Student: The target is a bacterial nucleotidyltransferase domain protein, with this sequence: MELLPLSIEEQKLEAIAQEYSIRSIALFGSVLRSDFGPKSDIDILIELSPGRHYSYFDLLDIKSRFEEVFNRKVDLIEKESLRNPYRRKAILSTARTIYADHY

The starting minibinder is: PLPMTPEMFKILRGIEAIFRQVRKEEGLTDVSDEDVKNLADELVPSMTESDYNRVKKHIDNGEDKKLYRLLFKLFMMMVKPMRN

Here is the predicted structure of the unmutated complex.
């Protein structure tokens, strides 16, 4: 998966990450496969800062900001919410990081 | 998280009622009354002061459509993992 079917606007992603203290942003799921189509949702995995409280309102706002950047519906998943070890391994082993801060 | 004041309890009841309405309009027959109550009970105590003020402002200003749209989006985001 070297070529993505969508534009990566790095400056917009960085702005969102800095506003919400997001440590990393990755794509996974169909956007990385040949079955991604014009109506497909974009699956996004984020890693949040462990020292900050995030409400469901924050998560909705983050999701909405990504939807504006990609002009598509986004399914947002937070890394620490992945409890099933098989699903976690599948997502983490295939996810493609598109933003990461240094820490 | 904010303490459960009488005003917060009133807001909790309003959110729960809106979640029930969203469930009805979206035809979510696999989401029970108890599920709706649990989602509201999870949302409200997690709210920051900023979140509370955002909701309260819509209530105080009579912006029912904006409040409904916000809670619609929250409910649909929260219910999606339960339905899988």
């Amino acid at each position: 998966m070297e070529l993505l079917p969508l534009s990566i606007e790095e400056q917009k992603l960085e702005a969102i990450a800095q506003e919400y203290s997001i440590r990393s942003i990755a794509l996974f799921g169909s956007v990385l496969r040949s079955d991604f189509g014009p109506k497909s949702d974009i699956d996004i995995l984020i890693e949040l800062s462990p020292g900050r409280h995030y409400s469901y309102f924050d998560l909705l706002d983050i999701k909405s900001r990504f939807e504006e950047v990609f002009n598509r519906k986004v399914d947002l998943i937070e890394k620490e919410s992945l409890r099933n070890p098989y699903r976690r391994k599948a997502i983490l082993s295939t996810a493609r990081t598109i933003y990461a801060d240094h820490y | 998280p904010l303490p459960m004041t009488p005003e917060m309890f009133k807001i909790l009841r309003g959110i729960e009622a809106i979640f029930r309405q969203v469930r009805k309009e979206e035809g979510l027959t696999d989401v029970s009354d108890e599920d709706v109550k649990n989602l509201a009970d999870e949302l409200v105590p997690s709210m920051t002061e900023s979140d509370y003020n955002r909701v309260k402002k819509h209530i105080d200003n009579g912006e029912d459509k904006k409040l409904y749209r916000l809670l619609f989006k929250l409910f649909m985001m929260m219910v999606k993992p339960m339905r899988n």

Tutor: Every structure and outcome here is a prediction, and none rests on measured binding.

Student: The first trial changes binder Asp51 to Ile and Met78 to Val. Asp51 hydrogen-bonds to target Ser55 and lies against Phe57, near the like-charged Asp58, while Met78 rests on target Tyr56. What happens?

Tutor: Predicted binding is far weaker, with no reliable placement on the target. Ile removes the charge repulsion but cannot keep the hydrogen bond, and Val has less reach than Met. Either could be responsible.

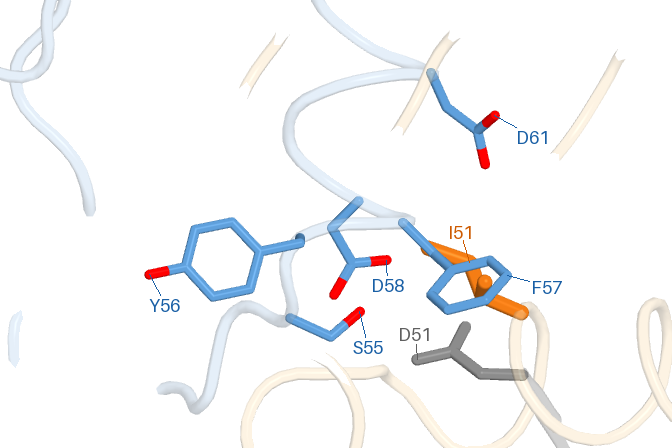
Binder Asp51 to Ile near target Ser55, Phe57 and Asp58, with the old side chain gray, the new one orange and target residues blue. Each close-up shows one of several predicted models, with close polar atoms joined by dashes; the text goes by what most predictions agree on, which may be fewer bonds.

Student: What about binder Arg54 to Lys, Lys73 to Tyr and Lys80 to Trp? Arg54 touches target Phe57 and forms a salt bridge with Asp61, Lys73 leans on Leu60, and Lys80 pairs with Asp75.

Tutor: This ranks far below the start. Tyr73 keeps target Leu60 and Trp80 finds Ile77, but Lys54 only grazes its partners. Losing the salt bridges probably outweighs the new aromatic contact.

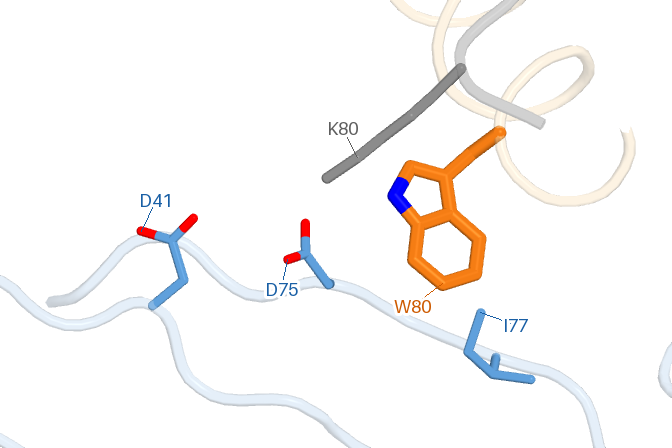
Binder Lys80 to Trp beside target Asp41, Asp75 and Ile77.

Student: Suppose binder Arg54 goes to Asn, Lys73 to Tyr and Met78 to Val, at the contacts with target Phe57, Asp61, Leu60 and Tyr56?

Tutor: The combination is computed to be very unfavorable, and the binding mode becomes uncertain. Short, neutral Asn cannot replace the salt bridge, which may be part of the cost.

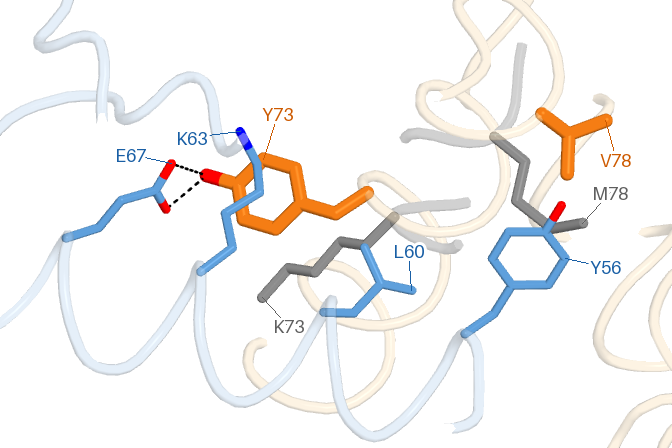
Binder Lys73 to Tyr and Met78 to Val near target Tyr56, Leu60 and Lys63.

Student: And binder Arg54 to His with Met78 to Phe, where the originals meet target Phe57, Asp61 and Tyr56?

Tutor: Predicted binding weakens sharply. His54 makes no lasting contact. Phe78 touches target Tyr56 and Leu59, but binder Met77 loses Tyr56, so the ring may be displacing its neighbor.

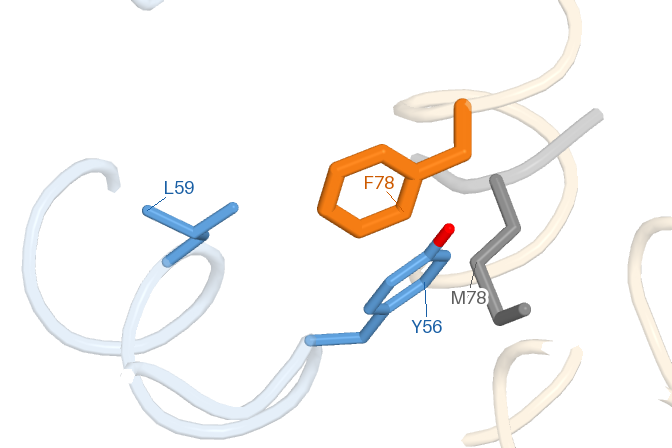
Binder Met78 to Phe beside target Tyr56 and Leu59.

Student: Next come binder Leu43 to Val, Asp51 to Tyr and Leu74 to Met. Both leucines sit against target Tyr56 and Phe57, Leu74 also reaches Leu60, and Asp51 bonds to Ser55.

Tutor: It ranks much lower, without a trustworthy pose. The leucine replacements are still hydrophobic, so shape may matter, though Tyr51 could also be crowding the interface.

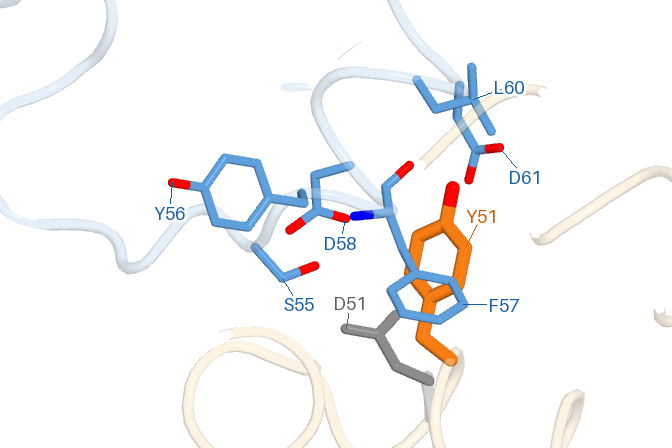
Binder Asp51 to Tyr near target Ser55, Phe57 and Asp58, overlaid on the earlier pose.

Student: How about just binder Leu43 to Met and Leu74 to Tyr, the pair against target Tyr56 and Phe57?

Tutor: Modelled binding is much weaker, and no clear arrangement emerges. With Asp51 untouched, this suggests that at least one leucine fits too closely to accept a longer or bulkier substitute.

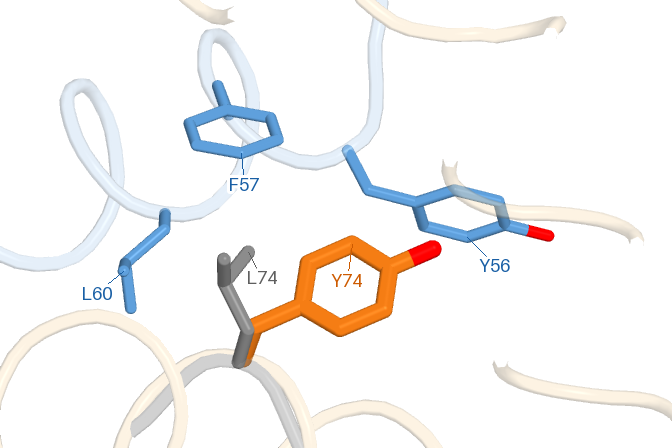
Binder Leu74 to Tyr facing target Tyr56, Phe57 and Leu60.

Student: Now binder Leu43 goes to Ala, Met47 to Val and Leu74 to Arg. All currently touch target Phe57.

Tutor: These changes are computed to be strongly unfavorable, leaving the binder's position unresolved. Ala and Val likely leave gaps, while Arg puts charge into a greasy patch.

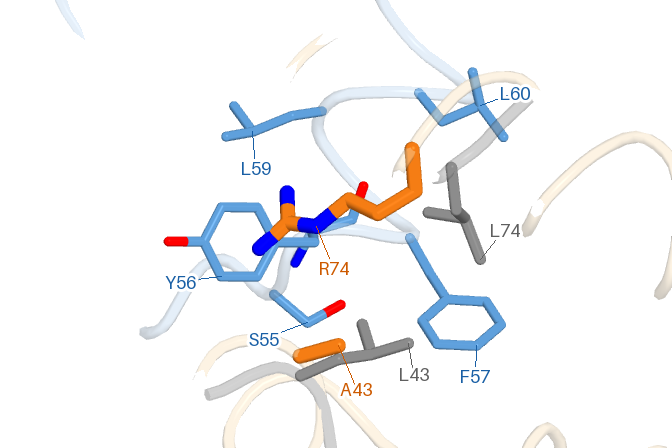
Binder Leu74 to Arg and Leu43 to Ala around target Tyr56, Phe57 and Leu60.

Student: What of binder Glu42 to Leu and Ser46 to Asn? Glu42 lies on target Tyr56 and hydrogen-bonds to it, and Ser46 makes a backbone hydrogen bond with His53.

Tutor: Predicted binding is stronger, and this becomes the current lead. Leu42 only brushes target Tyr56, but Asn46 nestles against Ser55 and Tyr56 and hydrogen-bonds to the Tyr56 backbone. Backbone groups at the start of a helix often lack partners, which could make an amide useful here. The trial cannot divide the credit.

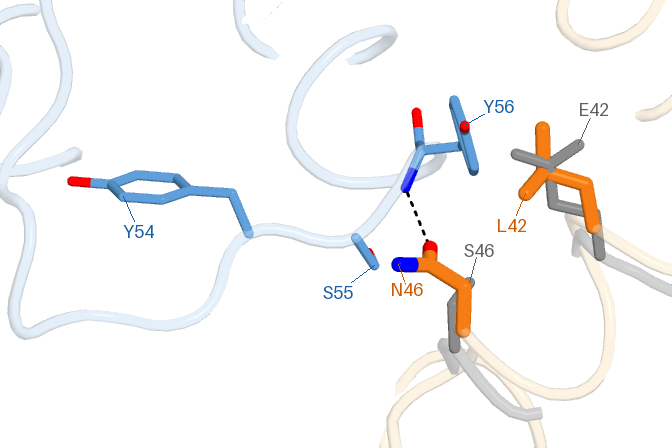
Binder Ser46 to Asn and Glu42 to Leu beside target Tyr54, Ser55 and Tyr56.

Student: On that lead, what do binder Arg54 to Lys and Lys73 to Leu do? The old residues contact target Phe57 and Asp61, and Leu60, respectively.

Tutor: The design ranks far lower and cannot be placed reliably. Lys keeps the charge but lacks arginine's reach and flat tip, a possible explanation, although Leu73 may contribute.

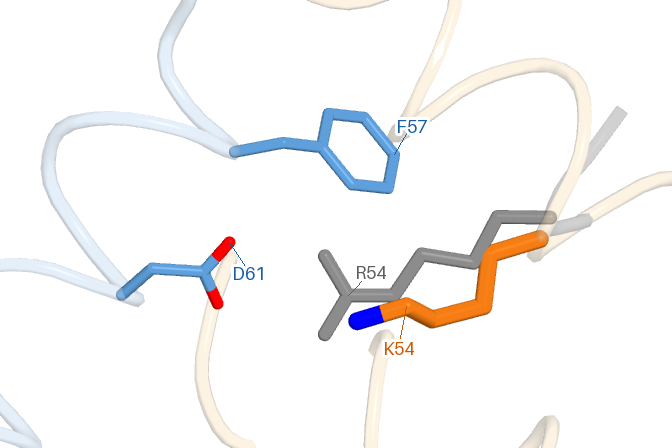
Binder Arg54 to Lys near target Phe57 and Asp61.

Student: Take binder Asp51 to Phe and Leu74 to Trp. Both originals touch target Phe57, with Asp51 also bonding to Ser55 and Leu74 meeting Tyr56 and Leu60.

Tutor: Predicted binding falls steeply, with no dependable pose. Large rings probably overfill the space around Phe57, and the Ser55 bond is sacrificed too.

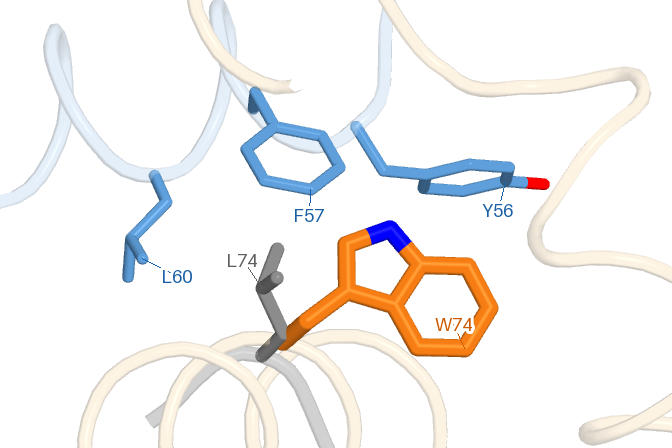
Binder Leu74 to Trp against target Tyr56, Phe57 and Leu60.

Student: What about binder Met77 to Ile and Met78 to Leu? Met77 spans target Tyr56, Leu59, Leu60 and Lys63, and Met78 touches Tyr56.

Tutor: It ranks lower, though less drastically. Leu78 holds target Tyr56, while Ile77 retains only Leu60 and Lys63. Methionine's long, flexible chain seems better able to cover this surface.

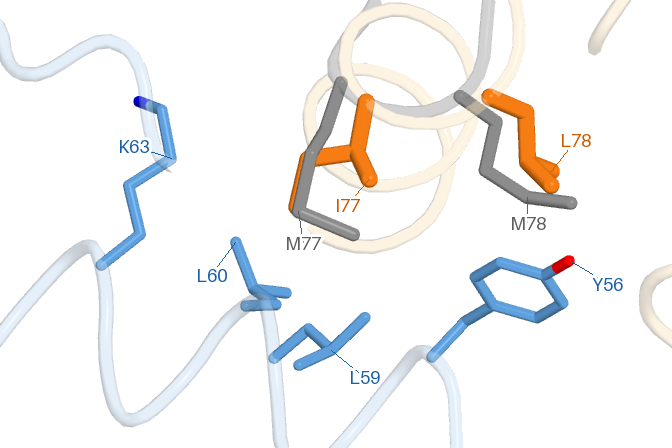
Binder Met77 to Ile and Met78 to Leu near target Tyr56, Leu59, Leu60 and Lys63.

Student: And binder Leu42 to Phe with Leu70 to Phe? Leu42 skims target Tyr56, and Leu70 touches Phe57.

Tutor: The pair is computed to be highly unfavorable, and the complex is poorly defined. Extra bulk might disturb the interface or the binder's own helices, but no contacts show which.

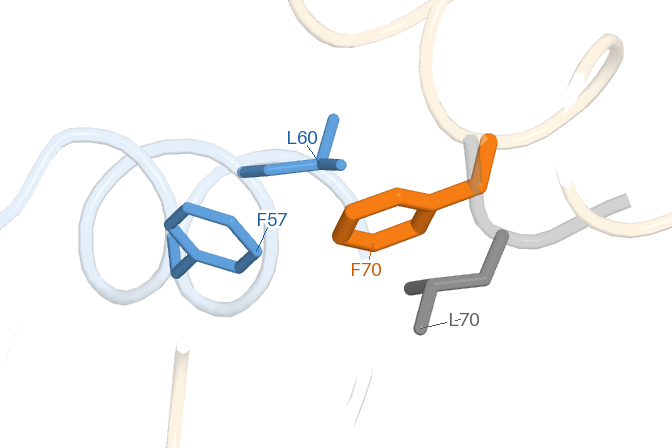
Binder Leu70 to Phe near target Phe57 and Leu60.

Student: Then there is binder Leu43 to Pro, Asp51 to Gln and Met78 to Glu. Among them, the originals cover target Ser55, Tyr56 and Phe57.

Tutor: Expected binding is far weaker, with no convincing placement. Proline tends to break helices, and Glu brings charge to a hydrophobic contact, so there are several plausible causes.

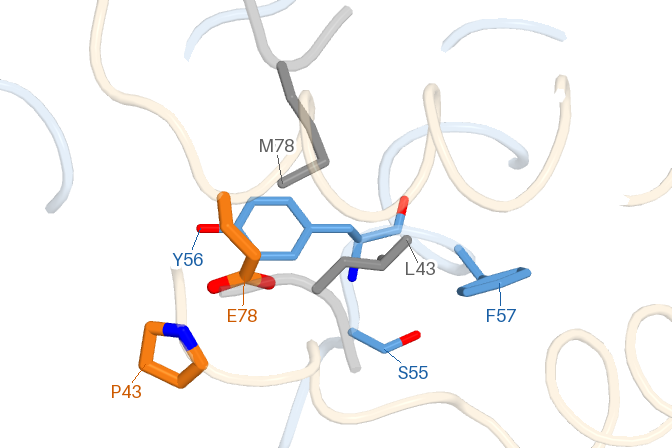
Binder Leu43 to Pro and Met78 to Glu near target Ser55, Tyr56 and Phe57.

Student: Suppose binder Leu42 returns to Glu, alongside Met77 to Ile and Met78 to Leu? Each old residue touches target Tyr56, Leu42 only lightly.

Tutor: That ranks far below the current lead. Glu42 regains its hydrogen bond to target Tyr56, Leu78 keeps that ring, and Ile77 holds only Leu60. The same methionine changes cost less with Leu42 present, suggesting that Leu suits this position better despite the lost bond.

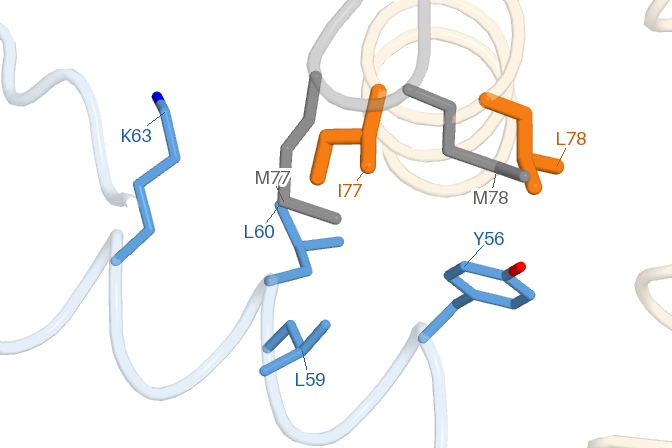
Binder Met77 to Ile and Met78 to Leu beside target Tyr56, Leu59 and Leu60.

Student: What about binder Asn46 to Gln, Met47 to Ser and Met77 to Glu? Asn46 bonds to the target's Tyr56 backbone, Met47 touches Phe57, and Met77 stretches from Tyr56 to Lys63.

Tutor: Predicted binding is much weaker. Gln46 keeps the backbone bond and Glu77 gains a salt bridge with target Lys63. However, Ser47 hardly reaches Phe57, Glu77 gives up Tyr56 and Leu59, and binder Leu43 loses both aromatic rings. The polar gain apparently cannot repay the lost packing.

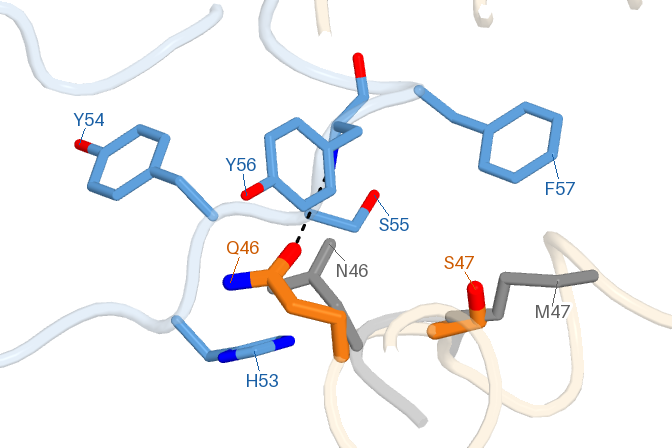
Binder Asn46 to Gln and Met47 to Ser along target His53 to Phe57.

Student: How do binder Met77 to Gln and Lys80 to Ile fare? Met77 covers the patch around target Leu59 and Leu60, and Lys80 pairs with Asp75.

Tutor: They rank much lower, and the pose is uncertain. Gln is about as long as Met but polar, and Ile cannot form a salt bridge, so both contacts probably suffer.

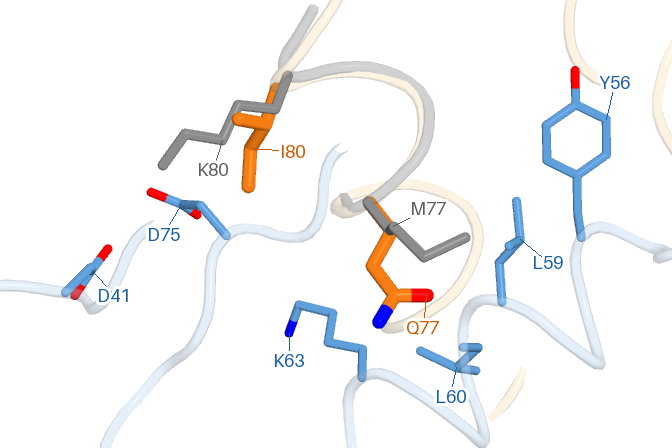
Binder Met77 to Gln and Lys80 to Ile near target Leu59, Leu60 and Asp75.

Student: Consider binder Leu43 to Glu, Asp51 to Arg and Leu70 to Val. All the originals touch target Phe57, and Asp51 sits close to Asp58.

Tutor: This is computed to be very unfavorable, with no settled binding mode. Arg51 could in principle attract target Asp58, but any benefit may be swamped by placing Glu43 against aromatic rings.

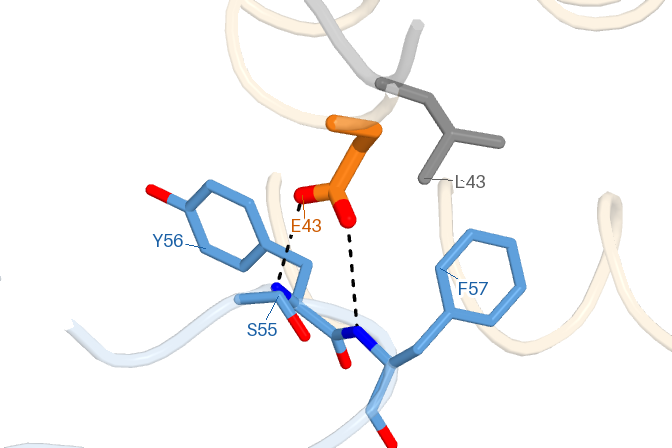
Binder Leu43 to Glu beside target Ser55, Tyr56 and Phe57.

Student: What about binder Pro45 to Ala, Arg69 to Asp and Pro81 to His? None has a steady contact with the target.

Tutor: Predicted binding strengthens, making this the current lead. Ala45 and Asp69 remain out of contact, but His81 makes a backbone hydrogen bond with target Arg83. The binder's Asn84 also bonds to target Ser81 and, backbone to backbone, to the target's own Asn84. Removing prolines may steady the helices and let the tail settle, though no change is tested alone.

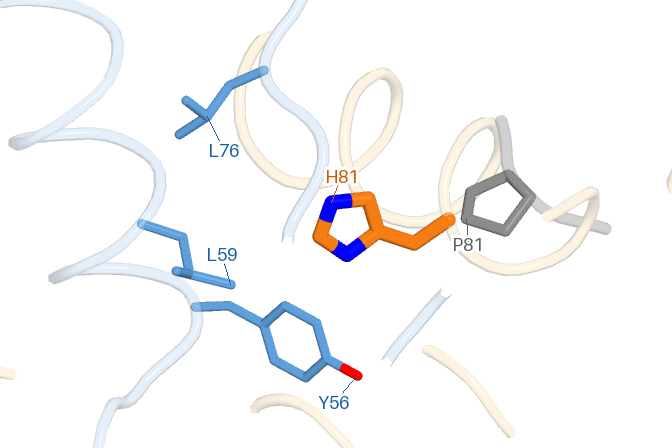
Binder Pro81 to His with target Tyr56, Leu59 and Leu76, the old binder overlaid on the new pose.

Student: From there, what do binder Leu42 to Trp, Met78 to Phe and Lys80 to Asn do? The first two now rest on target Tyr56, and Lys80 pairs with Asp75.

Tutor: The variant ranks far lower. Both new rings touch target Tyr56 and binder Arg54 regains Phe57, but Asn80 loses contact, and binder Asn84 lets go of target Ser81 and Asn84. The salt bridge may help anchor the tail.

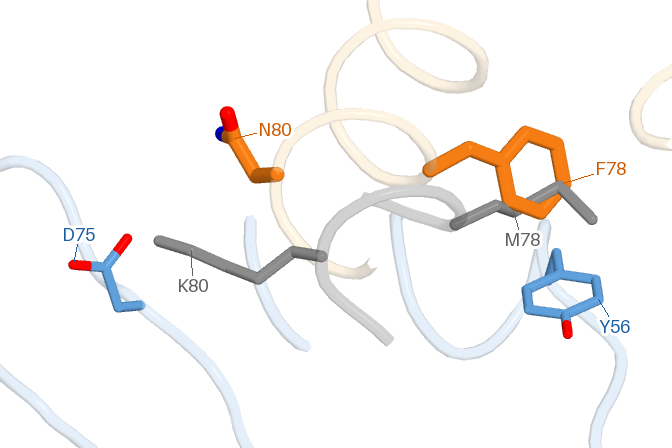
Binder Met78 to Phe and Lys80 to Asn near target Tyr56 and Asp75.

Student: Which design is best overall?

Tutor: The one carrying Glu42 to Leu, Pro45 to Ala, Ser46 to Asn, Arg69 to Asp and Pro81 to His. It ranks far above the start, with a confidently predicted interface. Its sequence is: PLPMTPEMFKILRGIEAIFRQVRKEEGLTDVSDEDVKNLADLLVANMTESDYNRVKKHIDNGEDKKLYDLLFKLFMMMVKHMRN

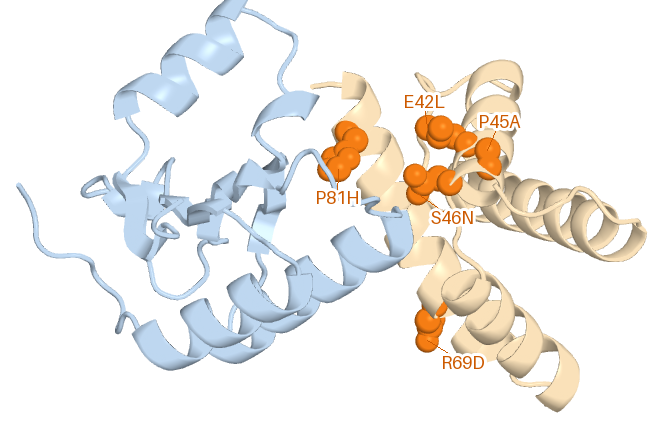
The final complex, with the target pale blue, the binder pale orange and side chains that differ from the start as orange spheres.

Student: So what does this target want from a binder?

Tutor: The predictions favor close hydrophobic cover of target Tyr56, Phe57, Leu59 and Leu60. Binder Leu43 and Leu74 supply it centrally, supported by Leu42, Val55, the chain of Lys73 and flexible methionines at 47, 77 and 78.

Around that patch, they favor polar partners: binder Asn46 for the target's Tyr56 backbone, Asp51 for Ser55, Arg54 for Asp61 and Lys80 for Asp75. Ala45 and His81 replace prolines in the best design, whose tail hydrogen-bonds to target Ser81, Arg83 and Asn84.

Since the changes come in groups, individual roles remain inferences. Still, the predictions argue against adding large rings or charges to the central patch, shortening its side chains, or giving up the salt bridges at binder positions 54 and 80.